User: The target is a DUF551 domain-containing protein from Pseudomonas, possibly a single domain of it, and the binder is an antibody Fv.

Target sequence: MSDWIKCSERLPPIRQHVLAYRLGRKTNDGPFFAMTCGNEHRPWRYIDGDRCDITPTHWQPLPSPPTE

Starting design: VH: QVQLVQSGAEVKKPGASVKVSCKASGYSFLLFGIHWVRQAPGQGLEWMGRIQFGIGITKYAPRLQDRVTMTRDTSTSTVYMELSSLRSEDTAVYYCARLILQTPRLMSVWGQGTTVTVSS VL: DVVMTQSPLSLPVTLGQPASISCKSSQSLVDDDGDNFLNWFQQRPGQSPRRLIYKGSDRASGVPDRFSGSGSGTDFTLKISRVEAEDVGVYYCMQSMETPFTFGQGTRLEIK

Folding the sequences together gives this model.
């Protein structure tokens, strides 16, 4: 079952922590935790606030917290 | 609570390499970058680079990128900084740090520093 | 590289008096969100640095309110409203807008 969302189709809500993945032609990176900000050119940040070194191609929401 | 504990002091000759370790405690370290900053005697701070612990991606200062390698071992919660082709001007205290740059949520944490002396 | 220039480099201060440190960057440090990528660190003698200010003006957790930061873009100021003996040390500004991250030269604060 695929639950990855293409970044070209939509980005996550700003500041939402997500799993990100970069599917590249030669290499891949991820998964890793990330979020977006309001910057139009470089929206992706690691969750510590540092700008991402790579641009994710896909993302997915984090799972809901456990109930027990 | 998060702590960063570094390996002990090193004395090296020019041309050698040094590898400094930085062990993190606390489960949140997988989510953050670990930065390396050095300070020559009586001098200011110089950012050397960082490794994003969770994914292993590195970024190095251009002046050092040909000589520095940062790695991590997730099983031991440890990052390593290796500096090769040492020169006398590499004599410094080397710090590892978890820098939280744009958010108040967590405190930045610095290691105690590792003195590296390069002498002929 | 972004050049960070601090002044003064040496700052003797009488106990209880205010202190002010300037930091200027060679490029703007404000992003599209209006956030300044400017930090202030304190290094007491023989200790590791610690963060005082982030975003140019926001105090880090546990930092006394006598420390304040101001400025935006390229010109930033750290102020200590009343210097105490424990404030002796070297103060650094650091930009985190672009790699390599760069520090000012440091300002040595001393009690005269």
């Amino acid at each position: 079952m695929s639950d990855w969302i293409k970044c070209s189709e939509r980005l996550p809500p700003i500041r939402q922590h997500v799993l990100a993945y970069r599917l590249g032609r030669k290499t891949n990176d991820g998964p890793f935790f990330a979020m977006t900000c309001g910057n139009e050119h470089r929206p992706w940040r690691y969750i510590d606030g540092d700008r991402c070194d790579i641009t994710p191609t896909h993302w997915q929401p984090l799972p809901s917290p456990p109930t027990e | 609570q998060v702590q960063l504990v570094q390996s002990g002091a090193e004395v090296k000759k020019p041309g050698a390499s040094v590898k400094v370790s930085c062990k993190a405690s606390g489960y949140s370290f997988l989510l953050f970058g670990i930065h390396w900053v050095r300070q020559a005697p009586g001098q200011g701070l110089e950012w050397m680079g960082r490794i994003q612990f969770g994914i292993g991606i590195t970024k190095y200062a251009p002046r050092l990128q040909d000589r520095v390698t940062m790695t991590r071992d997730t099983s031991t919660s440890t990052v390593y900084m290796e500096l090769s082709s040492l020169r006398s001007e590499d004599t410094a205290v080397y710090y590892c740090a978890r820098l939280i740059l744009q958010t108040p949520r967590l405190m930045s944490v610095w290691g105690q520093g590792t003195t590296v002396t390069v002498s002929s | 590289d972004v050049v960070m220039t601090q002044s003064p480099l040496s700052l003797p201060v009488t106990l209880g008096q205010p202190a002010s440190i300037s930091c200027k960057s060679s490029q703007s440090l404000v992003d599209d969100d209006g956030d300044n990528f400017l930090n202030w660190f304190q290094q007491r003698p023989g200790q590791s640095p610690r963060r005082l200010i982030y975003k140019g003006s926001d105090r880090a957790s546990g930092v006394p309110d006598r420390f304040s930061g101001s400025g935006s873009g390229t010109d930033f100021t750290l102020k200590i409203s009343r210097v105490e003996a424990e404030d002796v040390g070297v103060y650094y500004c650091m930009q985190s807008m672009e790699t390599p991250f760069t520090f000012g030269q440091g300002t040595r604060l001393e009690i005269k």

What is the site like?

Model: It is mostly loops, with acidic D48, D50 and D53 facing the heavy chain and basic R15 and R45 facing the light chain. Strands contribute the aromatic F32, F33 and Y46. All structures and outcomes here are computed predictions, and none comes from an assay.

Binder residues carry H: or L: for heavy or light, target residues have no prefix, and numbering is sequential along each chain. Each round is compared with the parent, the best design so far.

User: Round one is H:R50Q, in CDR-H2. What happens?

Model: The arginine forms salt bridges with D50 and D53, and replacing it is predicted to be very harmful. No reliable pose emerges, probably because a shorter, neutral glutamine cannot balance two acids.

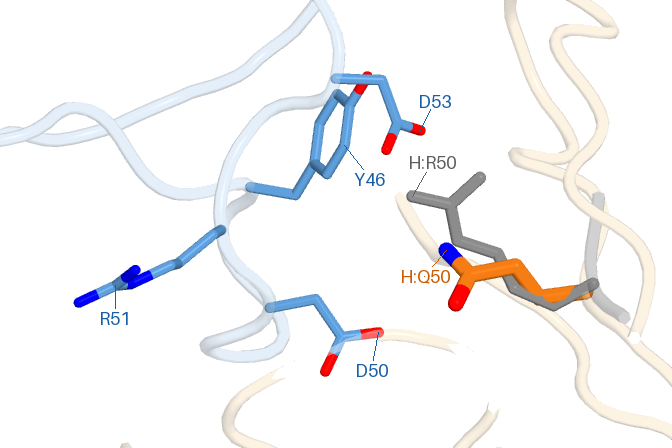
H:R50Q beside Y46, D50, R51 and D53, with the old side chain gray, the new one orange and target residues blue. The close-ups each come from a single predicted structure, whose polar contacts are dashed; some don't hold up in repeat predictions, and the text doesn't count them.

User: What about H:L101K, where the CDR-H3 leucine only grazes D48?

Model: It is predicted to be harmless but no improvement, so the parent stays. Lysine finds no lasting contact, while H:I100 now meets G49 and H:L106 meets D48. This side chain seems to matter little.

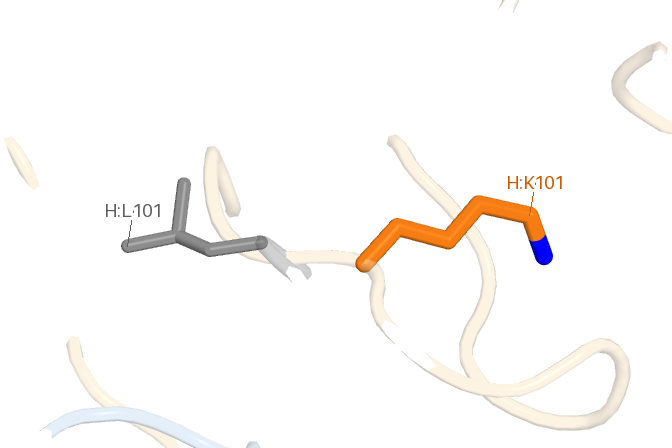
H:L101K, with no target residue near enough to draw.

User: Suppose H:R50K comes with H:I55F, changing the bridging arginine and an isoleucine resting on F32?

Model: The pair is predicted to be harmful. Lysine keeps both bridges and phenylalanine adds P31, but H:G33 loses its backbone hydrogen bond to D48 and H:I57 leaves D53. Either substitution could be shifting the heavy chain's fit.

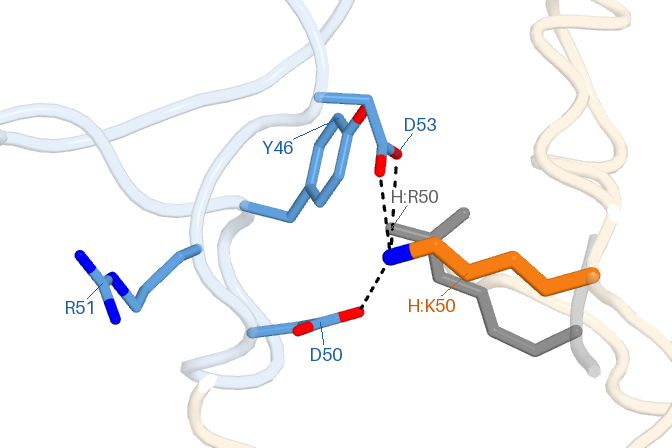
H:R50K among Y46, D50, R51 and D53.

User: And H:R50L with H:I57T? That isoleucine lies against D53 and I54.

Model: Together they are predicted to be severely harmful, leaving no trustworthy pose. Leucine cannot form the arginine's salt bridges, a likely cause, although the smaller threonine may contribute.

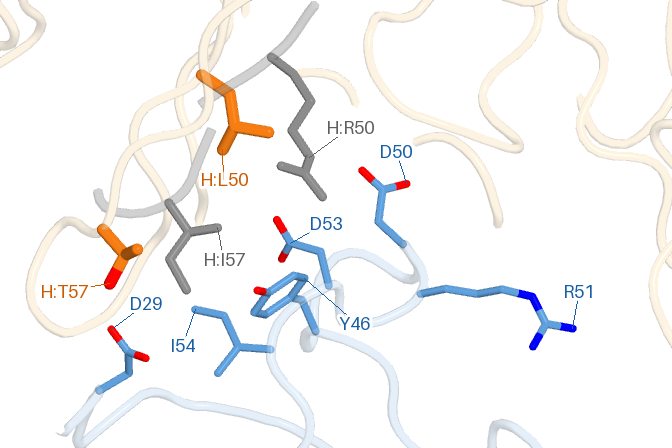
H:R50L and H:I57T near D50, D53 and I54.

User: In the light chain, what do L:F37Y and L:M97E do?

Model: The CDR-L1 phenylalanine rests on R45, and the CDR-L3 methionine just brushes R51. This combination is predicted to be helpful and becomes the parent. Tyrosine keeps the packing and adds a hydrogen bond to R45. Glutamate forms salt bridges with R45 and R51, plus a backbone hydrogen bond to R51, and neighboring L:E98 pairs with R42. Better matching of this basic patch probably explains the gain, though neither substitution is isolated.

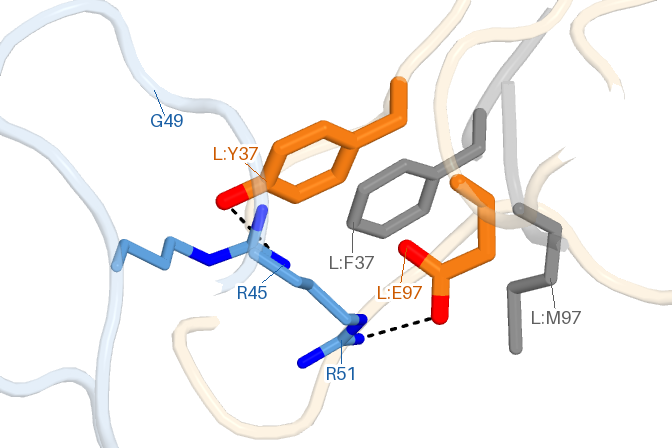
L:F37Y and L:M97E with R45, G49 and R51.

User: Next come H:Q52W and H:L99R. The glutamine touches Y46 and hydrogen-bonds to D48, which the leucine hardly reaches.

Model: They are predicted to be strongly harmful. Tryptophan lies against Y46 and D48 without that bond, and arginine only skims D48 and D50. Backbone bonds from H:G33 and H:L101 to D48 also vanish, suggesting that added bulk displaces this aspartate from its partners.

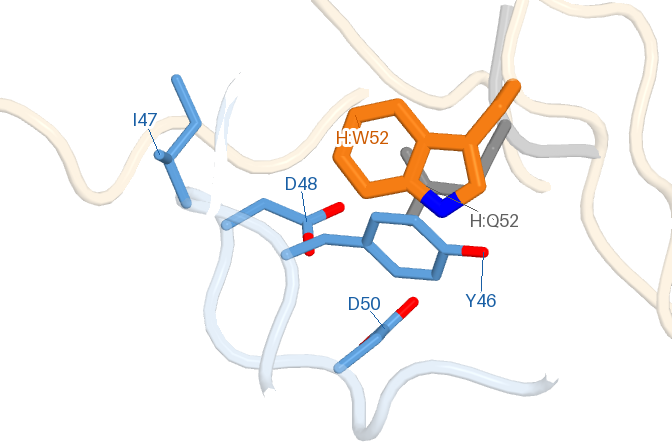
H:Q52W beside Y46, I47, D48 and D50.

User: How about H:I55Y with L:E98T?

Model: In this parent the isoleucine contacts D29 and F32, and the glutamate pairs with R42. The round is predicted to be very harmful, with no dependable pose. Crowding by tyrosine, the missing charge, or both could be responsible.

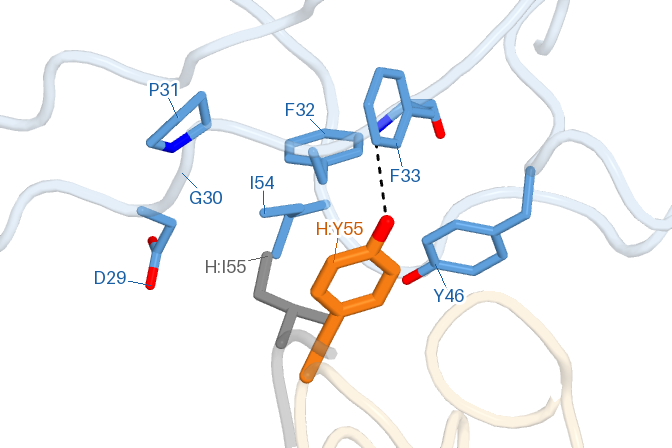
H:I55Y with surrounding residues including D29, P31, F32 and Y46.

User: Take H:L101F with L:D33N. The leucine touches G49 and D50 and bonds backbone to backbone with D48, while the aspartate pairs with R15.

Model: These are predicted to be harmless, leaving the parent unchanged. Phenylalanine keeps the backbone bond and the G49 contact. Asparagine gives up the salt bridge but rests on R15 and hydrogen-bonds to the C37 backbone, perhaps an even trade.

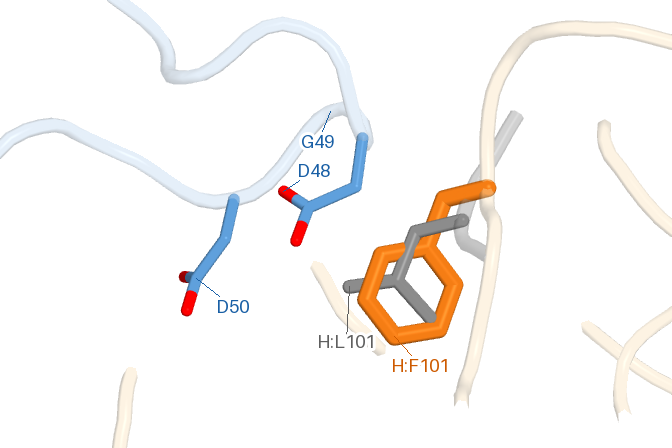
H:L101F next to D48, G49 and D50.

User: What if H:R50K is combined with L:Y37R, replacing the partner of D50 and D53 and the tyrosine bonded to R45?

Model: That is predicted to be harmful. Lysine again holds both bridges, but H:Q52 and H:L101 lose their bonds to D48. The new arginine bonds to the G49 backbone while placing positive charge beside R45. Repulsion is plausible, though its effect cannot be separated from the lysine's.

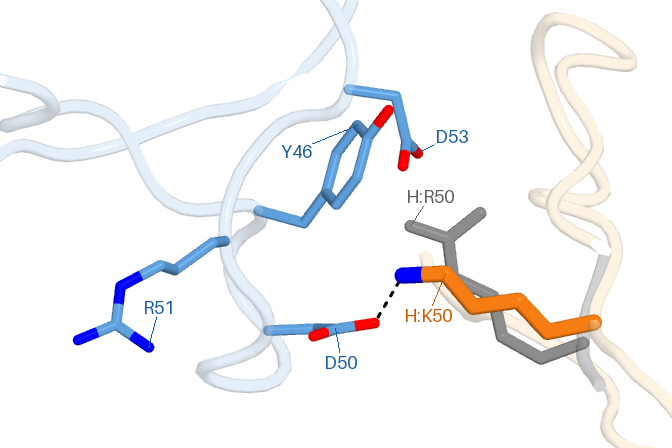
H:R50K facing Y46, D50, R51 and D53.

User: H:T58 makes only glancing contact with D53. How does H:T58D fare?

Model: It is predicted to be highly harmful, and the complex cannot be placed with confidence. An extra negative charge may repel the acidic patch, but the contacts do not establish that.

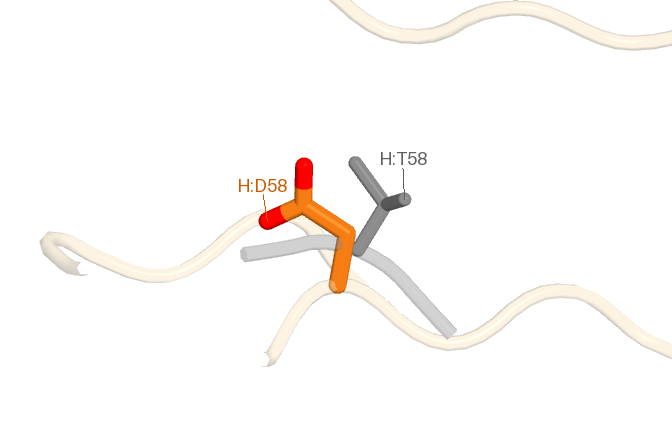
H:T58D laid onto the parent's pose, with no target residue close enough to draw.

User: And H:F53V, at a CDR-H2 position with no stable target contact?

Model: Valine is predicted to be helpful and is carried forward. It has no stable contact either, so the interface does not explain the gain. A smaller side chain might let the loop settle differently.

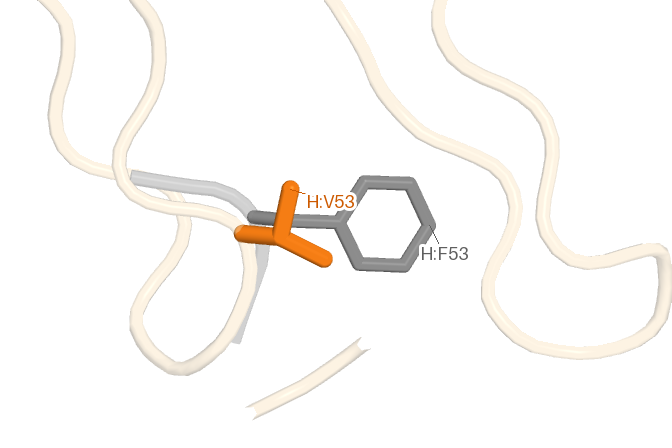
H:F53V, with no target residue within drawing range.

User: What does L:D32S do? The aspartate sits against G38 and N39.

Model: This substitution is predicted to be helpful and joins the parent. Serine keeps both contacts, while adjacent L:D33 exchanges its R15 salt bridge for backbone hydrogen bonds with R15 and C37. A small, neutral residue may let CDR-L1 fit more closely against the target's loop.

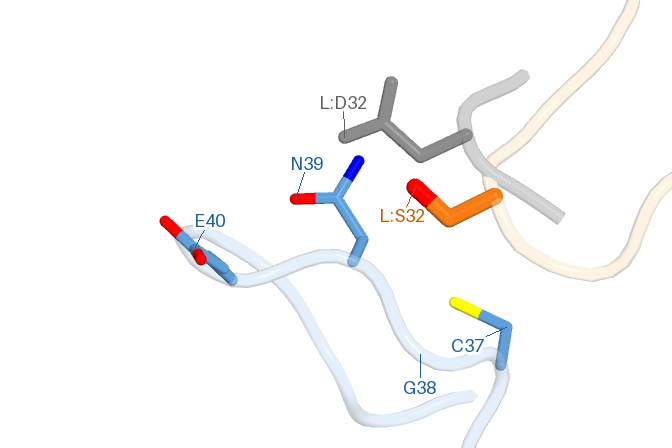
L:D32S alongside C37, G38, N39 and E40.

User: H:Q52N shortens the side chain that meets Y46 and bonds to D48. Does that matter?

Model: Shortening it is predicted to be harmful. Asparagine still touches Y46 but loses the hydrogen bond. With one carbon fewer, the same amide apparently falls short of D48.

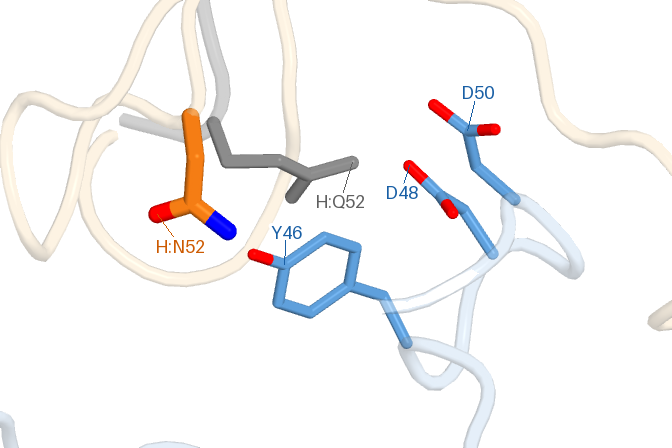
H:Q52N near Y46, D48 and D50.

User: What about restoring two starting residues with L:S32D and L:Y37F?

Model: Serine contacts G38 and N39, while tyrosine bonds to R45 and lies against it and G49. Reverting both is predicted to be harmful. Aspartate keeps serine's contacts, but phenylalanine retains only the R45 packing, and L:D33 loses its backbone bonds with R15 and C37. This agrees with serine's earlier benefit, while the tyrosine hydroxyl's share remains uncertain.

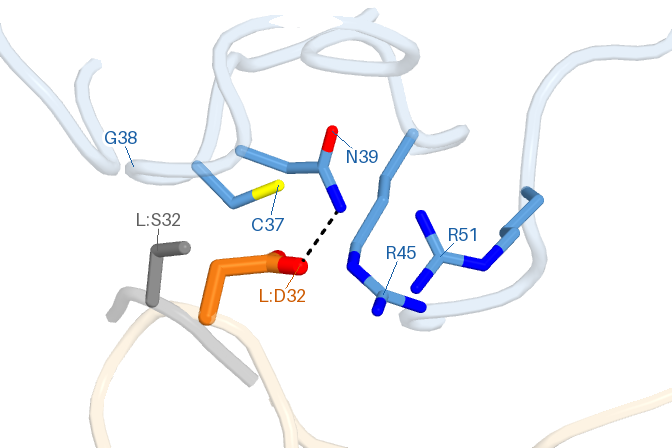
L:S32D with C37, G38, N39, R45 and R51.

User: How does H:R50Y do, putting a ring where arginine pairs with D50 and D53?

Model: It is predicted to be very harmful. Tyrosine touches and hydrogen-bonds to D50, and H:K59 picks up D53. Those contacts seem a poor replacement for one positive group engaging both acids.

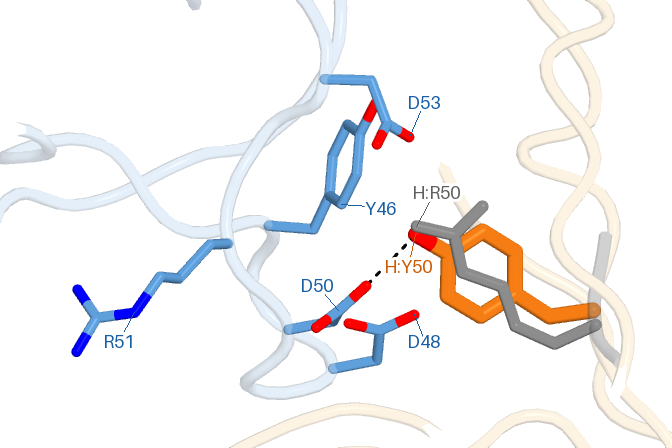
H:R50Y amid Y46, D48, D50, R51 and D53.

User: Consider L:S32L with L:D33V. The serine meets G38 and N39, and the aspartate makes backbone bonds with R15 and C37.

Model: The two are predicted to be harmful together. Leucine touches only G38. Valine rests on I14 and R15, keeping the R15 backbone bond but losing C37. Nearby L:D31 loses its links to N39, R45 and R51, so this hydrophobic pair probably disturbs the loop's polar network.

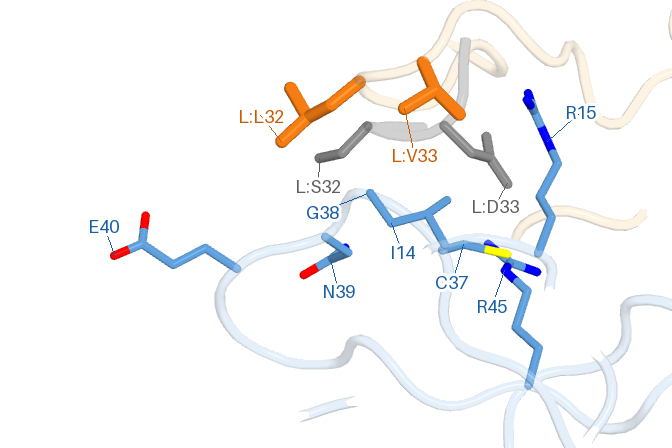
L:S32L and L:D33V near I14, R15, C37, G38 and N39.

User: Which design comes out best overall?

Model: The one carrying H:F53V, L:D32S, L:F37Y and L:M97E. It is predicted to be far better than the start, with a confidently modelled interface.

Its sequence: VH: QVQLVQSGAEVKKPGASVKVSCKASGYSFLLFGIHWVRQAPGQGLEWMGRIQVGIGITKYAPRLQDRVTMTRDTSTSTVYMELSSLRSEDTAVYYCARLILQTPRLMSVWGQGTTVTVSS VL: DVVMTQSPLSLPVTLGQPASISCKSSQSLVDSDGDNYLNWFQQRPGQSPRRLIYKGSDRASGVPDRFSGSGSGTDFTLKISRVEAEDVGVYYCMQSEETPFTFGQGTRLEIK

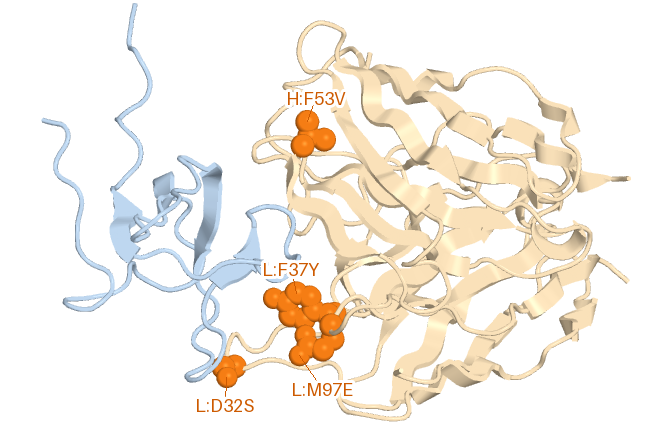
The whole final complex, with the target pale blue, the binder pale orange and side chains that differ from the start as orange spheres.

User: So what does this target want from a binder?

Model: The predictions favor complementary charge on both halves of the site. On the acidic half, that means arginine at H:50 for D50 and D53. Lysine preserves the bridges but appears only in pairs that fare worse. D48 is best served by glutamine at H:52 and the H:G33 backbone. Isoleucines at H:55 and H:57 supply packing around F32, Y46 and I54, valine is preferred to phenylalanine at H:53, and H:101 tolerates quite different side chains.

On the basic half, the favored design sets acids at L:31 and L:97 against R45 and R51, at L:98 against R42, and at L:35 against R15. It uses tyrosine at L:37 to pack and hydrogen-bond with R45, and a small serine at L:32 beside G38 and N39.

The predictions argue against neutral residues at H:50, a shorter amide at H:52 and an acid at H:58. On the less direct evidence of paired substitutions, they also disfavor bulky rings at H:52 or H:55, positive charge at L:37, and hydrophobic residues at L:32 and L:33.